# An antibody Fv against a sunflower SUMO-like domain

The target is a putative Rad60/SUMO-like, ubiquitin-related domain from the sunflower, Helianthus annuus.

Target sequence: MDNKISESGDSIKVIVKDQHDVKMYFMMKKDVPVKKLLLDYCRRQRLVFREVNFLLNGSRFQPHLTPNELEMETGDEFEAMSPVLGGAGA

The site spans two β-strands, the N-terminal tail and an acidic loop. The binder is an antibody Fv.

Starting design: VH: EVQLQESGPGLVQPSQSLSITCTVSGFSLSRLVVHWVRQSPGKGLEWLGVILARGKAHYNAAFISRLSISKDNSKSQVFFKMNSLQTNDTAIYFCVRDNGTHLVLKYWGQGTLVTVSA VL: DVLMTQTPLSLPVSLGDQASISCRSSQTVAMFGYGNDFEWYLQKPGQSPKLLIYKVSNRASGVPDRFSGSGSGTDFTLKISRVEAADLGVYYCFQNLVYTFTFGGGTKLEIK

In silico complex, binder last:
């Protein structure tokens, strides 16, 4: 199986965290739009994508772009900012 | 063929700094990442940090105040510096390349023994 | 920090015995889009560690099928169905989520 593990690194490990610093970890391909990952996050957290403001390393970004186009590396973080996530307090 | 080789001082006195150079071949530091791991009798294997392709480093929280990792892509070298050594920092220090996606620690150097003793 | 608690610390066996090594993580190690980001390494005397199992149960190339990994959630197990002399050494579990990487304390597999 290690012969099938790519040495070129066509994927990255990324973090999506909420306002309470609860982290989820995702593997995604560098040539796939980040929106796909964020939609998966929203489905798992029972959130509506349009209602969540996402930041990438604290900055705005275009969700249709890929990790390659956004120049992302493993360890980059999305922050999910939502009234539902932020309303309860820590 | 992927190879990593550590070169360090062997013996360091307490409170002094440790510098180790990892020389790599068979891959490009501009595209792939290198980790540092140490092994001691008291704690076994400990992950210390990583330097990414674009030059950003990440460190184990227990070491972040005294550890610095840097590199020179043109020389195919990674530099490990740790300050304020104590006797419990005596260990074999390894540089390690992962399998390109941070999945596995696949290619290990032979390691260099560092002894911290008065 | 993700703590990895490995038991036993020492596992004396006779050749041909079954061996079982446990590792417990302080939190889940799930990597969505991949699986559980959990590995076993074997370090034989005088050698660098080598990958044995990745993604909980996948054997690395050249690893005999008498090695099997299993587990879910926070509890993981490595089993060796018939221990051979070449299997002696120290086994480490490892989680490699993003930059919270930690090894277990190790299990020394040794002859009684």
């Amino acid at each position: 199986m290690d012969n099938k593990i790519s040495e070129s690194g066509d994927s990255i490990k990324v973090i999506v965290k909420d306002q309470h610093d609860v982290k989820m970890y995702f593997m995604m391909k560098k040539d796939v739009p980040v929106k796909k990952l964020l939609l998966d996050y929203c489905r798992r957290q029972r959130l509506v994508f349009r209602e969540v403001n996402f930041l990438l390393n604290g900055s705005r970004f275009q969700p249709h772009l890929t990790p390659n186009e956004l120049e992302m590396e493993t360890g980059d973080e999305f922050e999910a900012m939502s009234p539902v996530l932020g309303g309860a307090g820590a | 063929e992927v190879q990593l080789q550590e070169s360090g001082p062997g013996l360091v006195q307490p409170s002094q700094s440790l510098s180790i150079t990892c020389t790599v071949s068979g891959f490009s530091l501009s595209r792939l990442v290198v980790h540092w791991v140490r092994q001691s009798p008291g704690k076994g294997l400990e992950w210390l940090g990583v330097i990414l392709a674009r030059g950003k480093a990440h460190y184990n929280a227990a070491f972040i105040s005294r550890l610095s990792i840097s590199k020179d892509n043109s020389k195919s070298q990674v530099f490990f510096k740790m300050n304020s050594l104590q006797t419990n920092d005596t260990a074999i220090y390894f540089c390690v390349r992962d399998n390109g996606t941070h999945l596995v620690l696949k290619y290990w150097g032979q390691g260099t023994l560092v002894t911290v003793s008065a | 920090d993700v703590l990895m608690t490995q038991t036993p610390l020492s596992l004396p066996v006779s050749l041909g015995d079954q061996a079982s090594i446990s590792c417990r993580s302080s939190q889940t190690v799930a990597m969505f889009g991949y699986g559980n980001d959990f590995e076993w390494y074997l370090q034989k005397p005088g050698q660098s560690p080598k990958l044995l199992i990745y993604k909980v149960s996948n054997r690395a190339s050249g690893v005999p099928d008498r090695f099997s990994g299993s587990g879910s959630g926070t509890d993981f197990t490595l089993k060796i169905s018939r221990v051979e002399a070449a299997d002696l050494g120290v086994y480490y579990c490892f989680q490699n989520l993003v930059y919270t990487f930690t090894f277990g304390g190790g299990t020394k597999l040794e002859i009684k």

All structures and binding effects described here are computed, and none is measured. Binder residues carry H: or L: for the heavy or light chain, target residues have no prefix, and numbering is sequential along each chain.

At the start, CDR-L1 lies along the strand from Met24 to Met27, and CDR-H2 faces Glu71 and Glu73 in the acidic loop. CDR-L3 and CDR-H3 meet around Lys13 and Thr74, with CDR-H3 also reaching the tail. Each candidate is built on the best design so far, called the parent.

## The loops around Lys13 and the tail

The first candidate is L:Asn96Ser in CDR-L3, where the asparagine's backbone hydrogen-bonds to Lys13. Assessed for binding, the variant is predicted to hold the target far less strongly than the parent. It has no reliable docked arrangement. Serine has the same backbone groups, so the asparagine side chain may be what shapes the loop for that bond.

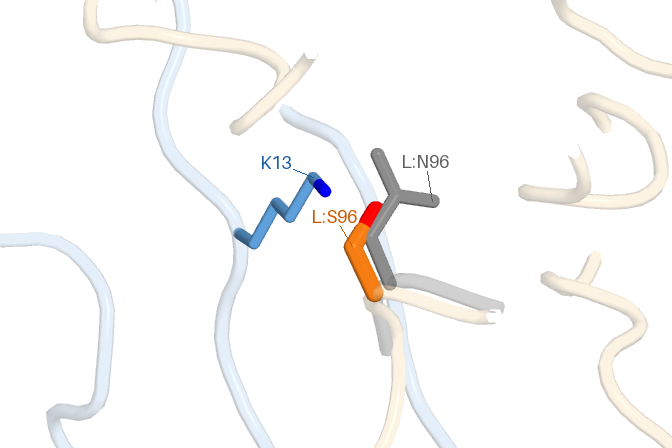
L:Asn96Ser beside Lys13, with the variant laid onto the parent's pose, the old side chain gray, the new one orange and the target blue. In every panel, a dashed line is a polar contact in that particular model; the text goes by what most predictions agree on, which may be fewer bonds.

Next come H:Leu32Tyr, L:Gly33Asn and L:Val98Glu. The CDR-H1 leucine has no steady contact, the CDR-L1 glycine grazes Met27, and the CDR-L3 valine sits among Lys13, Ile15, Tyr25 and Thr74. This trio versus the parent: predicted weaker. H:Tyr32 finds no partner, L:Asn33 hydrogen-bonds to the Met27 backbone, and L:Glu98 bonds to Tyr25 but leaves the valine's other neighbors. L:Tyr99 also releases Thr74, a loss that may outweigh the new bonds.

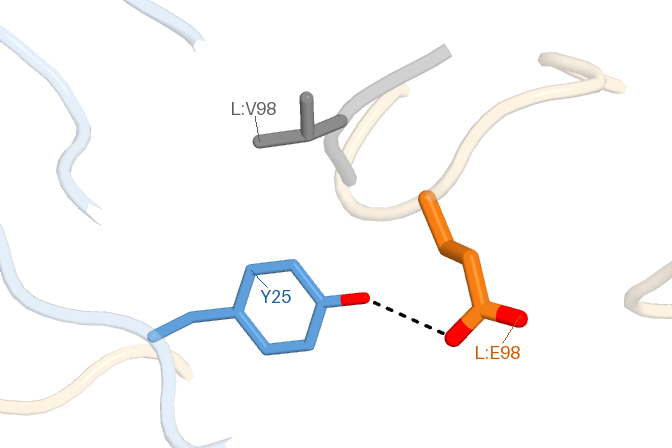
L:Val98Glu beside Tyr25, with the parent laid onto the new pose.

H:Arg97Glu, L:Tyr54Ser and L:Leu97Asp replace a CDR-H3 arginine paired with Glu7, a framework tyrosine against Ile5, and a CDR-L3 leucine against Tyr25. The mutant should bind far less avidly than the parent. No dependable pose emerges. Repulsion from Glu7 and lost hydrophobic contact are both plausible causes.

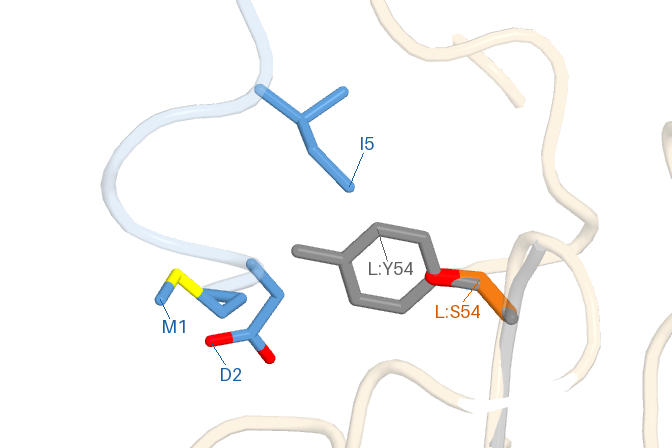
L:Tyr54Ser near Met1, Asp2 and Ile5, with the variant laid onto the parent's pose.

Another candidate combines H:Asn99Leu and H:Leu103Tyr in CDR-H3 with L:Val98Gln. The asparagine hydrogen-bonds to the Ile5 backbone, the leucine rests on Met27, and the valine spans the strands and Thr74. In our computational screen, these changes are predicted to weaken binding greatly. H:Leu99 touches Ile5 without the bond, H:Tyr103 moves to Lys13 and Thr74, and L:Gln98 keeps only Tyr25. L:Tyr99 again loses Thr74, which may explain part of the decline.

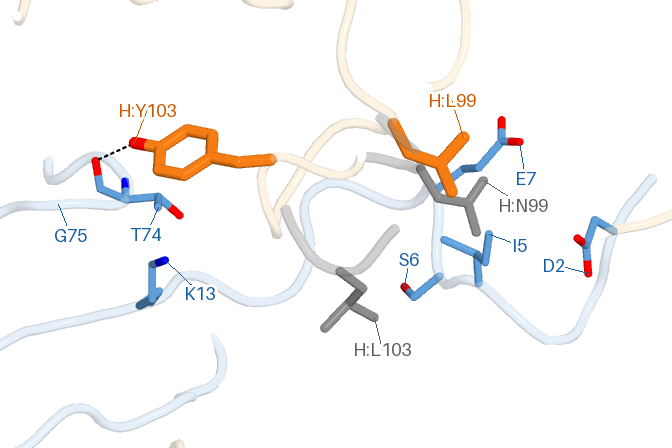
H:Asn99Leu and H:Leu103Tyr with target residues including Ile5, Lys13 and Thr74.

## The heavy chain at the acidic loop and first strand

H:Arg54Ala shortens a CDR-H2 arginine that forms a salt bridge with Glu73 and a hydrogen bond to the Glu71 backbone. With this change, the binder is expected to end up binding far worse. It cannot be placed with confidence. Alanine has neither the reach nor the charge to engage these glutamates, suggesting that the arginine is an anchor.

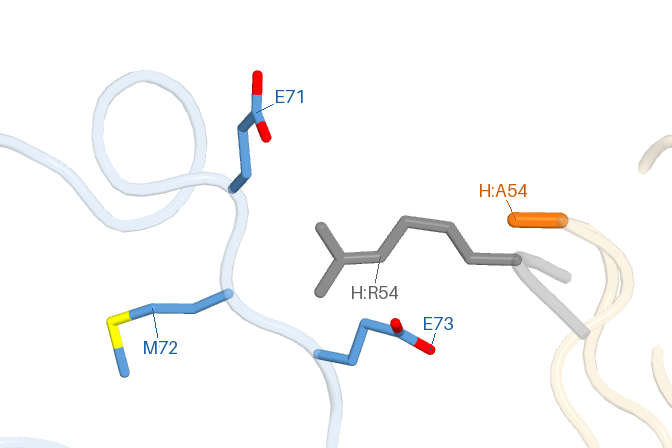
H:Arg54Ala beside Glu71, Met72 and Glu73.

Still on the starting design, H:Lys56Arg accompanies H:Gly100Asn and H:Thr101Val. The CDR-H2 lysine has no stable partner. In CDR-H3, the glycine skims Glu7 and Gly9, while the threonine brushes the tail, Ser11, Lys13 and Met27. The variant's predicted engagement with the target intensifies, and it becomes the parent.

In a shifted pose, H:Asn100 lies against Asp10, and both new CDR-H3 residues hydrogen-bond to Ser11 through their backbones. H:Arg56 has no steady contact here, while H:Arg54 gains a salt bridge with Glu71. Pairing with the strand may more than repay the lost bond between H:His102 and Lys13, though no single change can be credited.

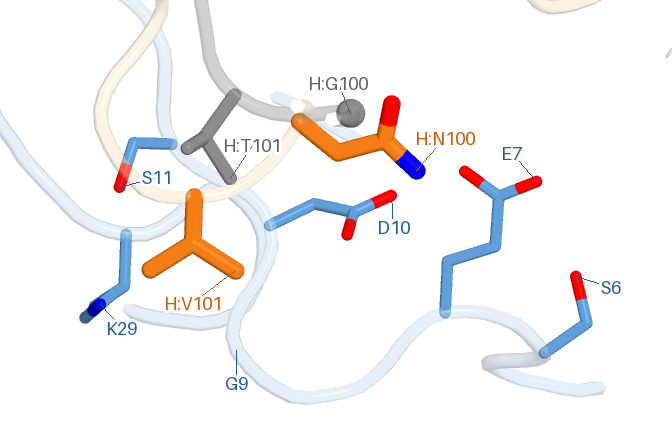
H:Gly100Asn and H:Thr101Val with target residues including Gly9, Asp10 and Ser11.

## CDR-L1 over the strands

L:Ala30Leu enlarges a residue that only grazes Tyr25. When binding is assessed, the variant is predicted to bind more strongly than the parent, and it is carried forward. Leucine touches Tyr25 just as lightly, so the contacts do not explain the gain.

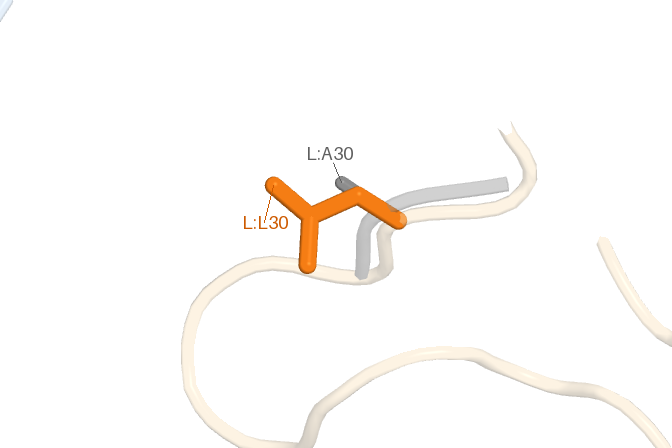
L:Ala30Leu, with no target residue close enough to be drawn.

L:Asp37Phe replaces an aspartate that forms a salt bridge with Lys13. This change versus the parent: predicted far weaker. The ring settles against Met27, while L:Val98 and L:Tyr99 both lose Thr74. Its bulk probably disturbs the seating of CDR-L3.

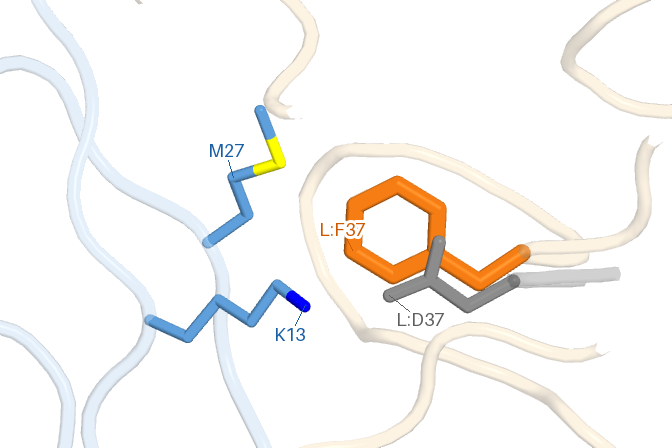
L:Asp37Phe with Lys13 and Met27.

## CDR-H1 and CDR-H2

H:Phe27Pro, H:Leu52Arg and H:Arg56Leu come together. The phenylalanine brushes Asp2, the leucine rests on Glu73, and the arginine, in the current parent, pairs with Asp76. The mutant should bind about as the parent does, and it is not kept. The pose shifts and H:Arg52 bridges to Glu73 and Asp76, but H:Pro27 and H:Leu56 lack steady contacts, and H:Val101 loses its Ser11 bond. Gains and losses seem to cancel.

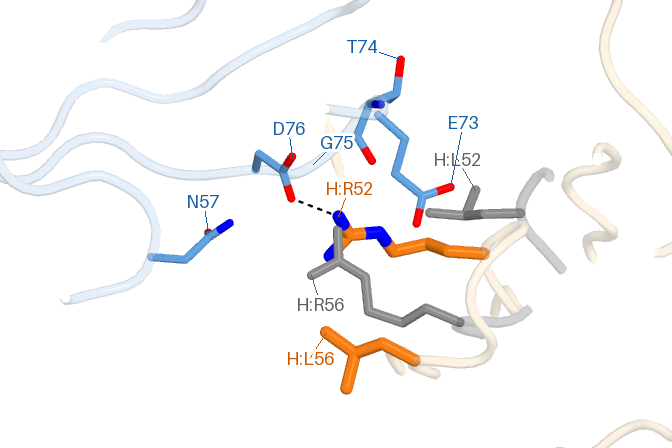
H:Leu52Arg and H:Arg56Leu with target residues including Glu73, Thr74 and Asp76.

H:Arg31Gln and H:Arg54Ile replace one arginine that skims Ile5 and another that engages Glu71 and Glu73. Our computational screen predicts that the pair weakens binding sharply. No trustworthy pose results. This echoes the alanine at H:54 and points to lost charge at the acidic loop, although H:Gln31 may contribute.

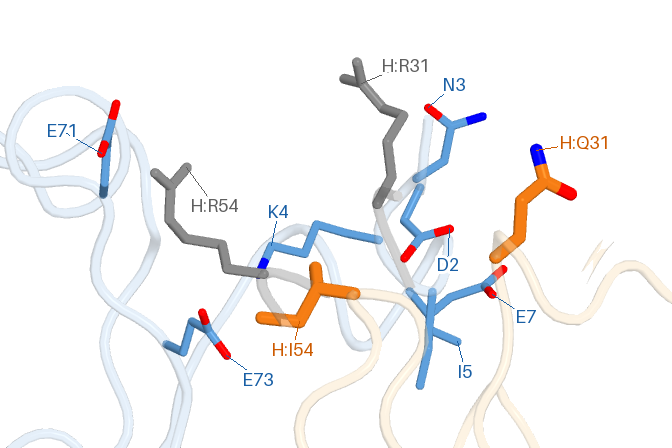
H:Arg54Ile and H:Arg31Gln with target residues including Ile5, Glu71 and Glu73.

## The light-chain aromatics

The next changes are L:Phe32Tyr, L:Tyr34Phe and L:Tyr99Gly. L:Phe32 lies against Met24, Tyr25, Phe26 and Arg44 and pairs backbones with that strand. L:Tyr34 touches Met27, while L:Tyr99 covers Thr74 and Gly75 and bonds to the Thr74 backbone. As for this combination, the modelled binder ends up binding far worse. Both CDR-L1 rings keep most of their contacts, but L:Gly99 holds nothing, and CDR-H3 loses its Ser11 bonds as the pose shifts. The missing CDR-L3 ring is the likeliest cause.

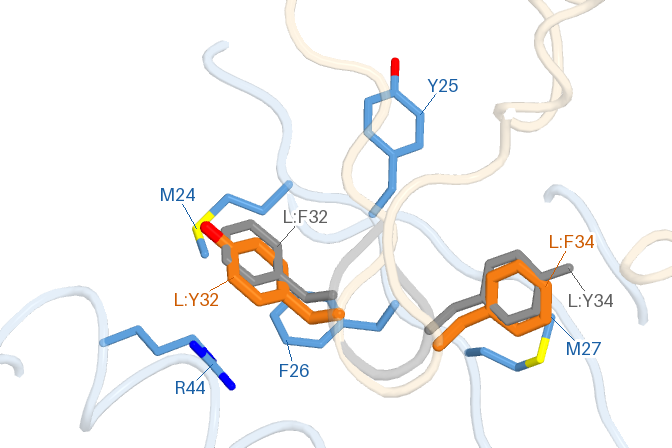
L:Phe32Tyr and L:Tyr34Phe with Met24 through Met27 and Arg44.

L:Tyr99Val alone replaces that same tyrosine over Thr74 and Gly75. The variant's predicted engagement fades sharply. The new valine makes no lasting contact, and neighboring L:Val98 loses Lys13 and Thr74. A short hydrophobic side chain apparently cannot stand in for the tyrosine's reach and hydrogen bond.

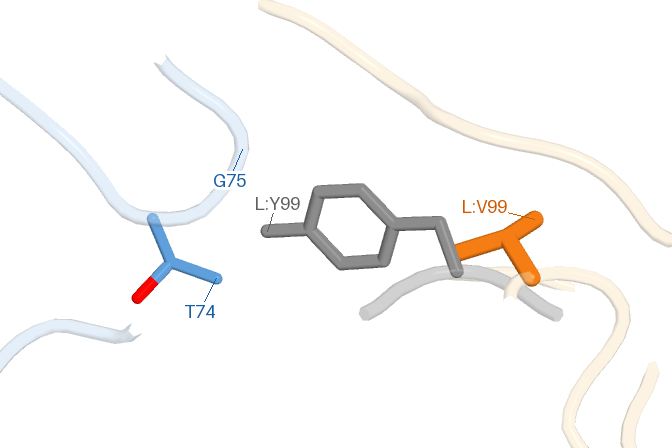
L:Tyr99Val beside Thr74 and Gly75.

H:Ser28Val is paired with L:Phe32Tyr. The CDR-H1 serine touches Asp2, and the phenylalanine sits between the Met24 strand and Arg44. On assessment, the variant is predicted to bind more strongly than the parent, and both changes are kept. H:Val28 leaves Asp2, while L:Tyr32 retains the backbone pairing and most of the packing. The pose shifts so that H:Val101 meets and hydrogen-bonds to Lys13, as H:Asn100 releases Asp10 and Ser11. This reseating may supply the gain, but neither change is isolated.

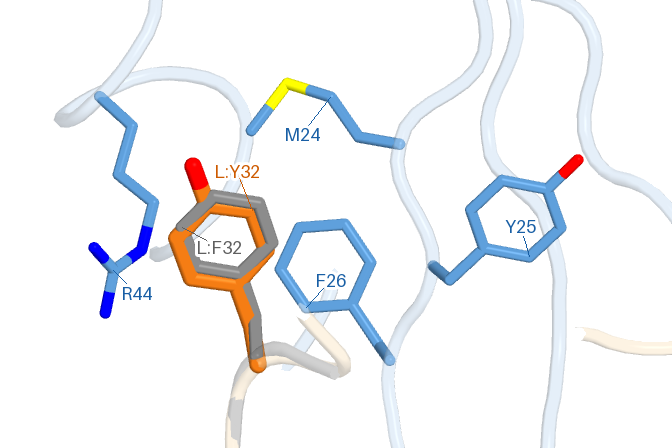
L:Phe32Tyr with Met24, Tyr25, Phe26 and Arg44.

## Both chains along the strand face

L:Asp37Ala trims the aspartate paired with Lys13. Alanine versus the parent: predicted roughly equivalent, so the aspartate stays. The salt bridge disappears, and in a shifted pose CDR-H3 trades Lys13 for bonds to Ser11. The charge thus seems dispensable here, which fits bulk being the trouble with phenylalanine.

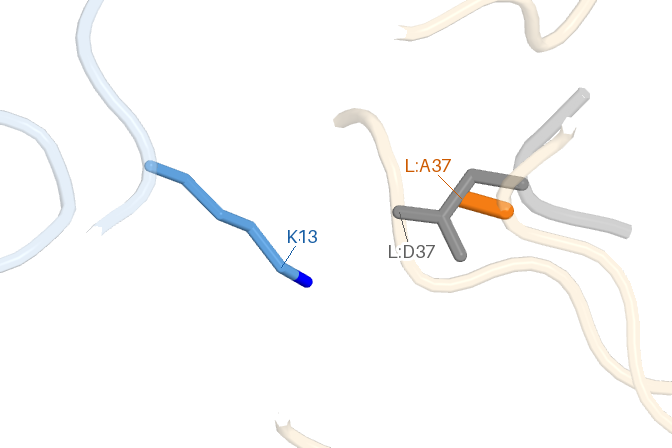
L:Asp37Ala beside Lys13.

H:Leu32Tyr and L:Val98Glu return as a pair. The leucine now grazes Ser6, and the valine contacts Lys13 and Thr74. The mutant is expected to bind less avidly than the parent. H:Tyr32 has no steady partner, while L:Glu98 bridges to Lys23 and hydrogen-bonds to Tyr25. The pose shifts, H:Val101 loses Lys13, and L:Tyr99 loses Gly75. Glutamate may draw CDR-L3 out of position, though it is never tested apart from H:Tyr32.

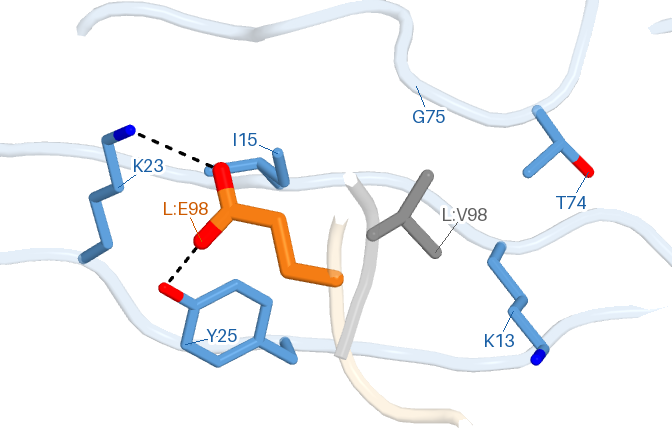
L:Val98Glu with target residues including Lys13, Lys23, Tyr25 and Thr74.

H:Asn99Asp comes with the reversion L:Tyr32Phe. The asparagine lightly touches Ser6 and Glu7, and the tyrosine contacts Met24, Phe26 and Arg44. In our computational screen, the pair is predicted to weaken binding. H:Asp99 makes no stable contact, L:Phe32 keeps the strand pairing, and H:Val101 loses Lys13 as the pose shifts. Either a negative charge near Glu7 or the missing hydroxyl could be responsible.

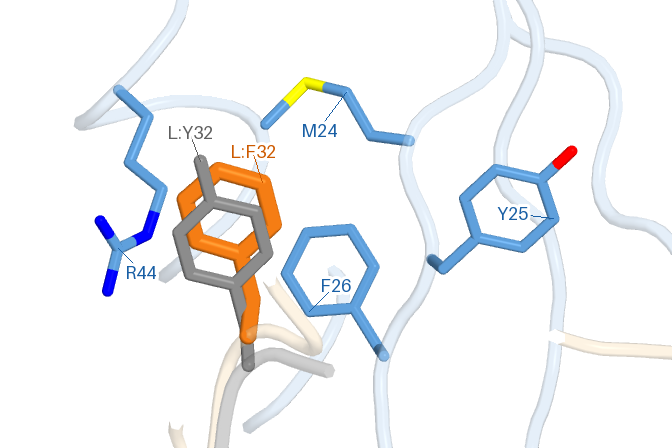
L:Tyr32Phe with Met24, Tyr25, Phe26 and Arg44.

## The whole interface

The best design carries H:Ser28Val, H:Lys56Arg, H:Gly100Asn, H:Thr101Val, L:Ala30Leu and L:Phe32Tyr. It is predicted to bind far better than the start, with a confidently modelled interface.

Final design: VH: EVQLQESGPGLVQPSQSLSITCTVSGFVLSRLVVHWVRQSPGKGLEWLGVILARGRAHYNAAFISRLSISKDNSKSQVFFKMNSLQTNDTAIYFCVRDNNVHLVLKYWGQGTLVTVSA VL: DVLMTQTPLSLPVSLGDQASISCRSSQTVLMYGYGNDFEWYLQKPGQSPKLLIYKVSNRASGVPDRFSGSGSGTDFTLKISRVEAADLGVYYCFQNLVYTFTFGGGTKLEIK

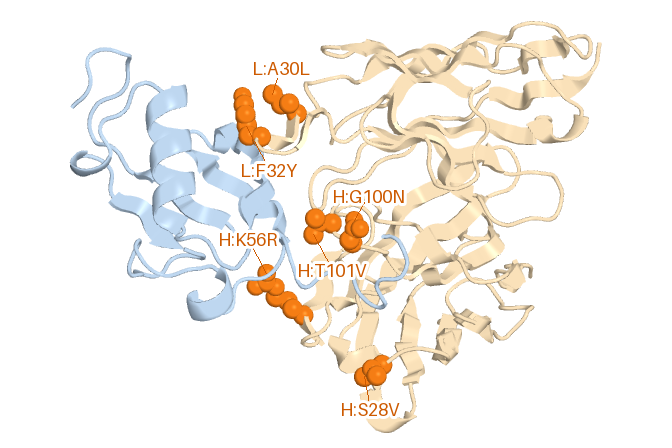
The final complex, with the target pale blue, the binder pale orange and side chains that differ from the start as orange spheres.

The predictions most clearly favor arginine at H:54 facing Glu71 and Glu73, tyrosine at L:99 over Thr74 and Gly75, and asparagine at L:96. Leucine at L:30 also helps, for no evident structural reason. Evidence from combined changes favors a compact hydrophobic residue at L:98, an aromatic at L:32 (probably tyrosine) along the Met24 strand, and asparagine and valine at H:100 and H:101, where the backbone can bond to Ser11 or Lys13.

The predictions disfavor a bulky ring at L:37, where aspartate or alanine serves, and short nonpolar replacements for H:Arg54 or L:Tyr99. Long polar residues at L:98 and acidic ones near Glu7 appear only in candidates predicted to be weaker. Added hydrogen bonds and salt bridges do not seem to compensate when CDR-L3 loosens its hold on Thr74 and Gly75.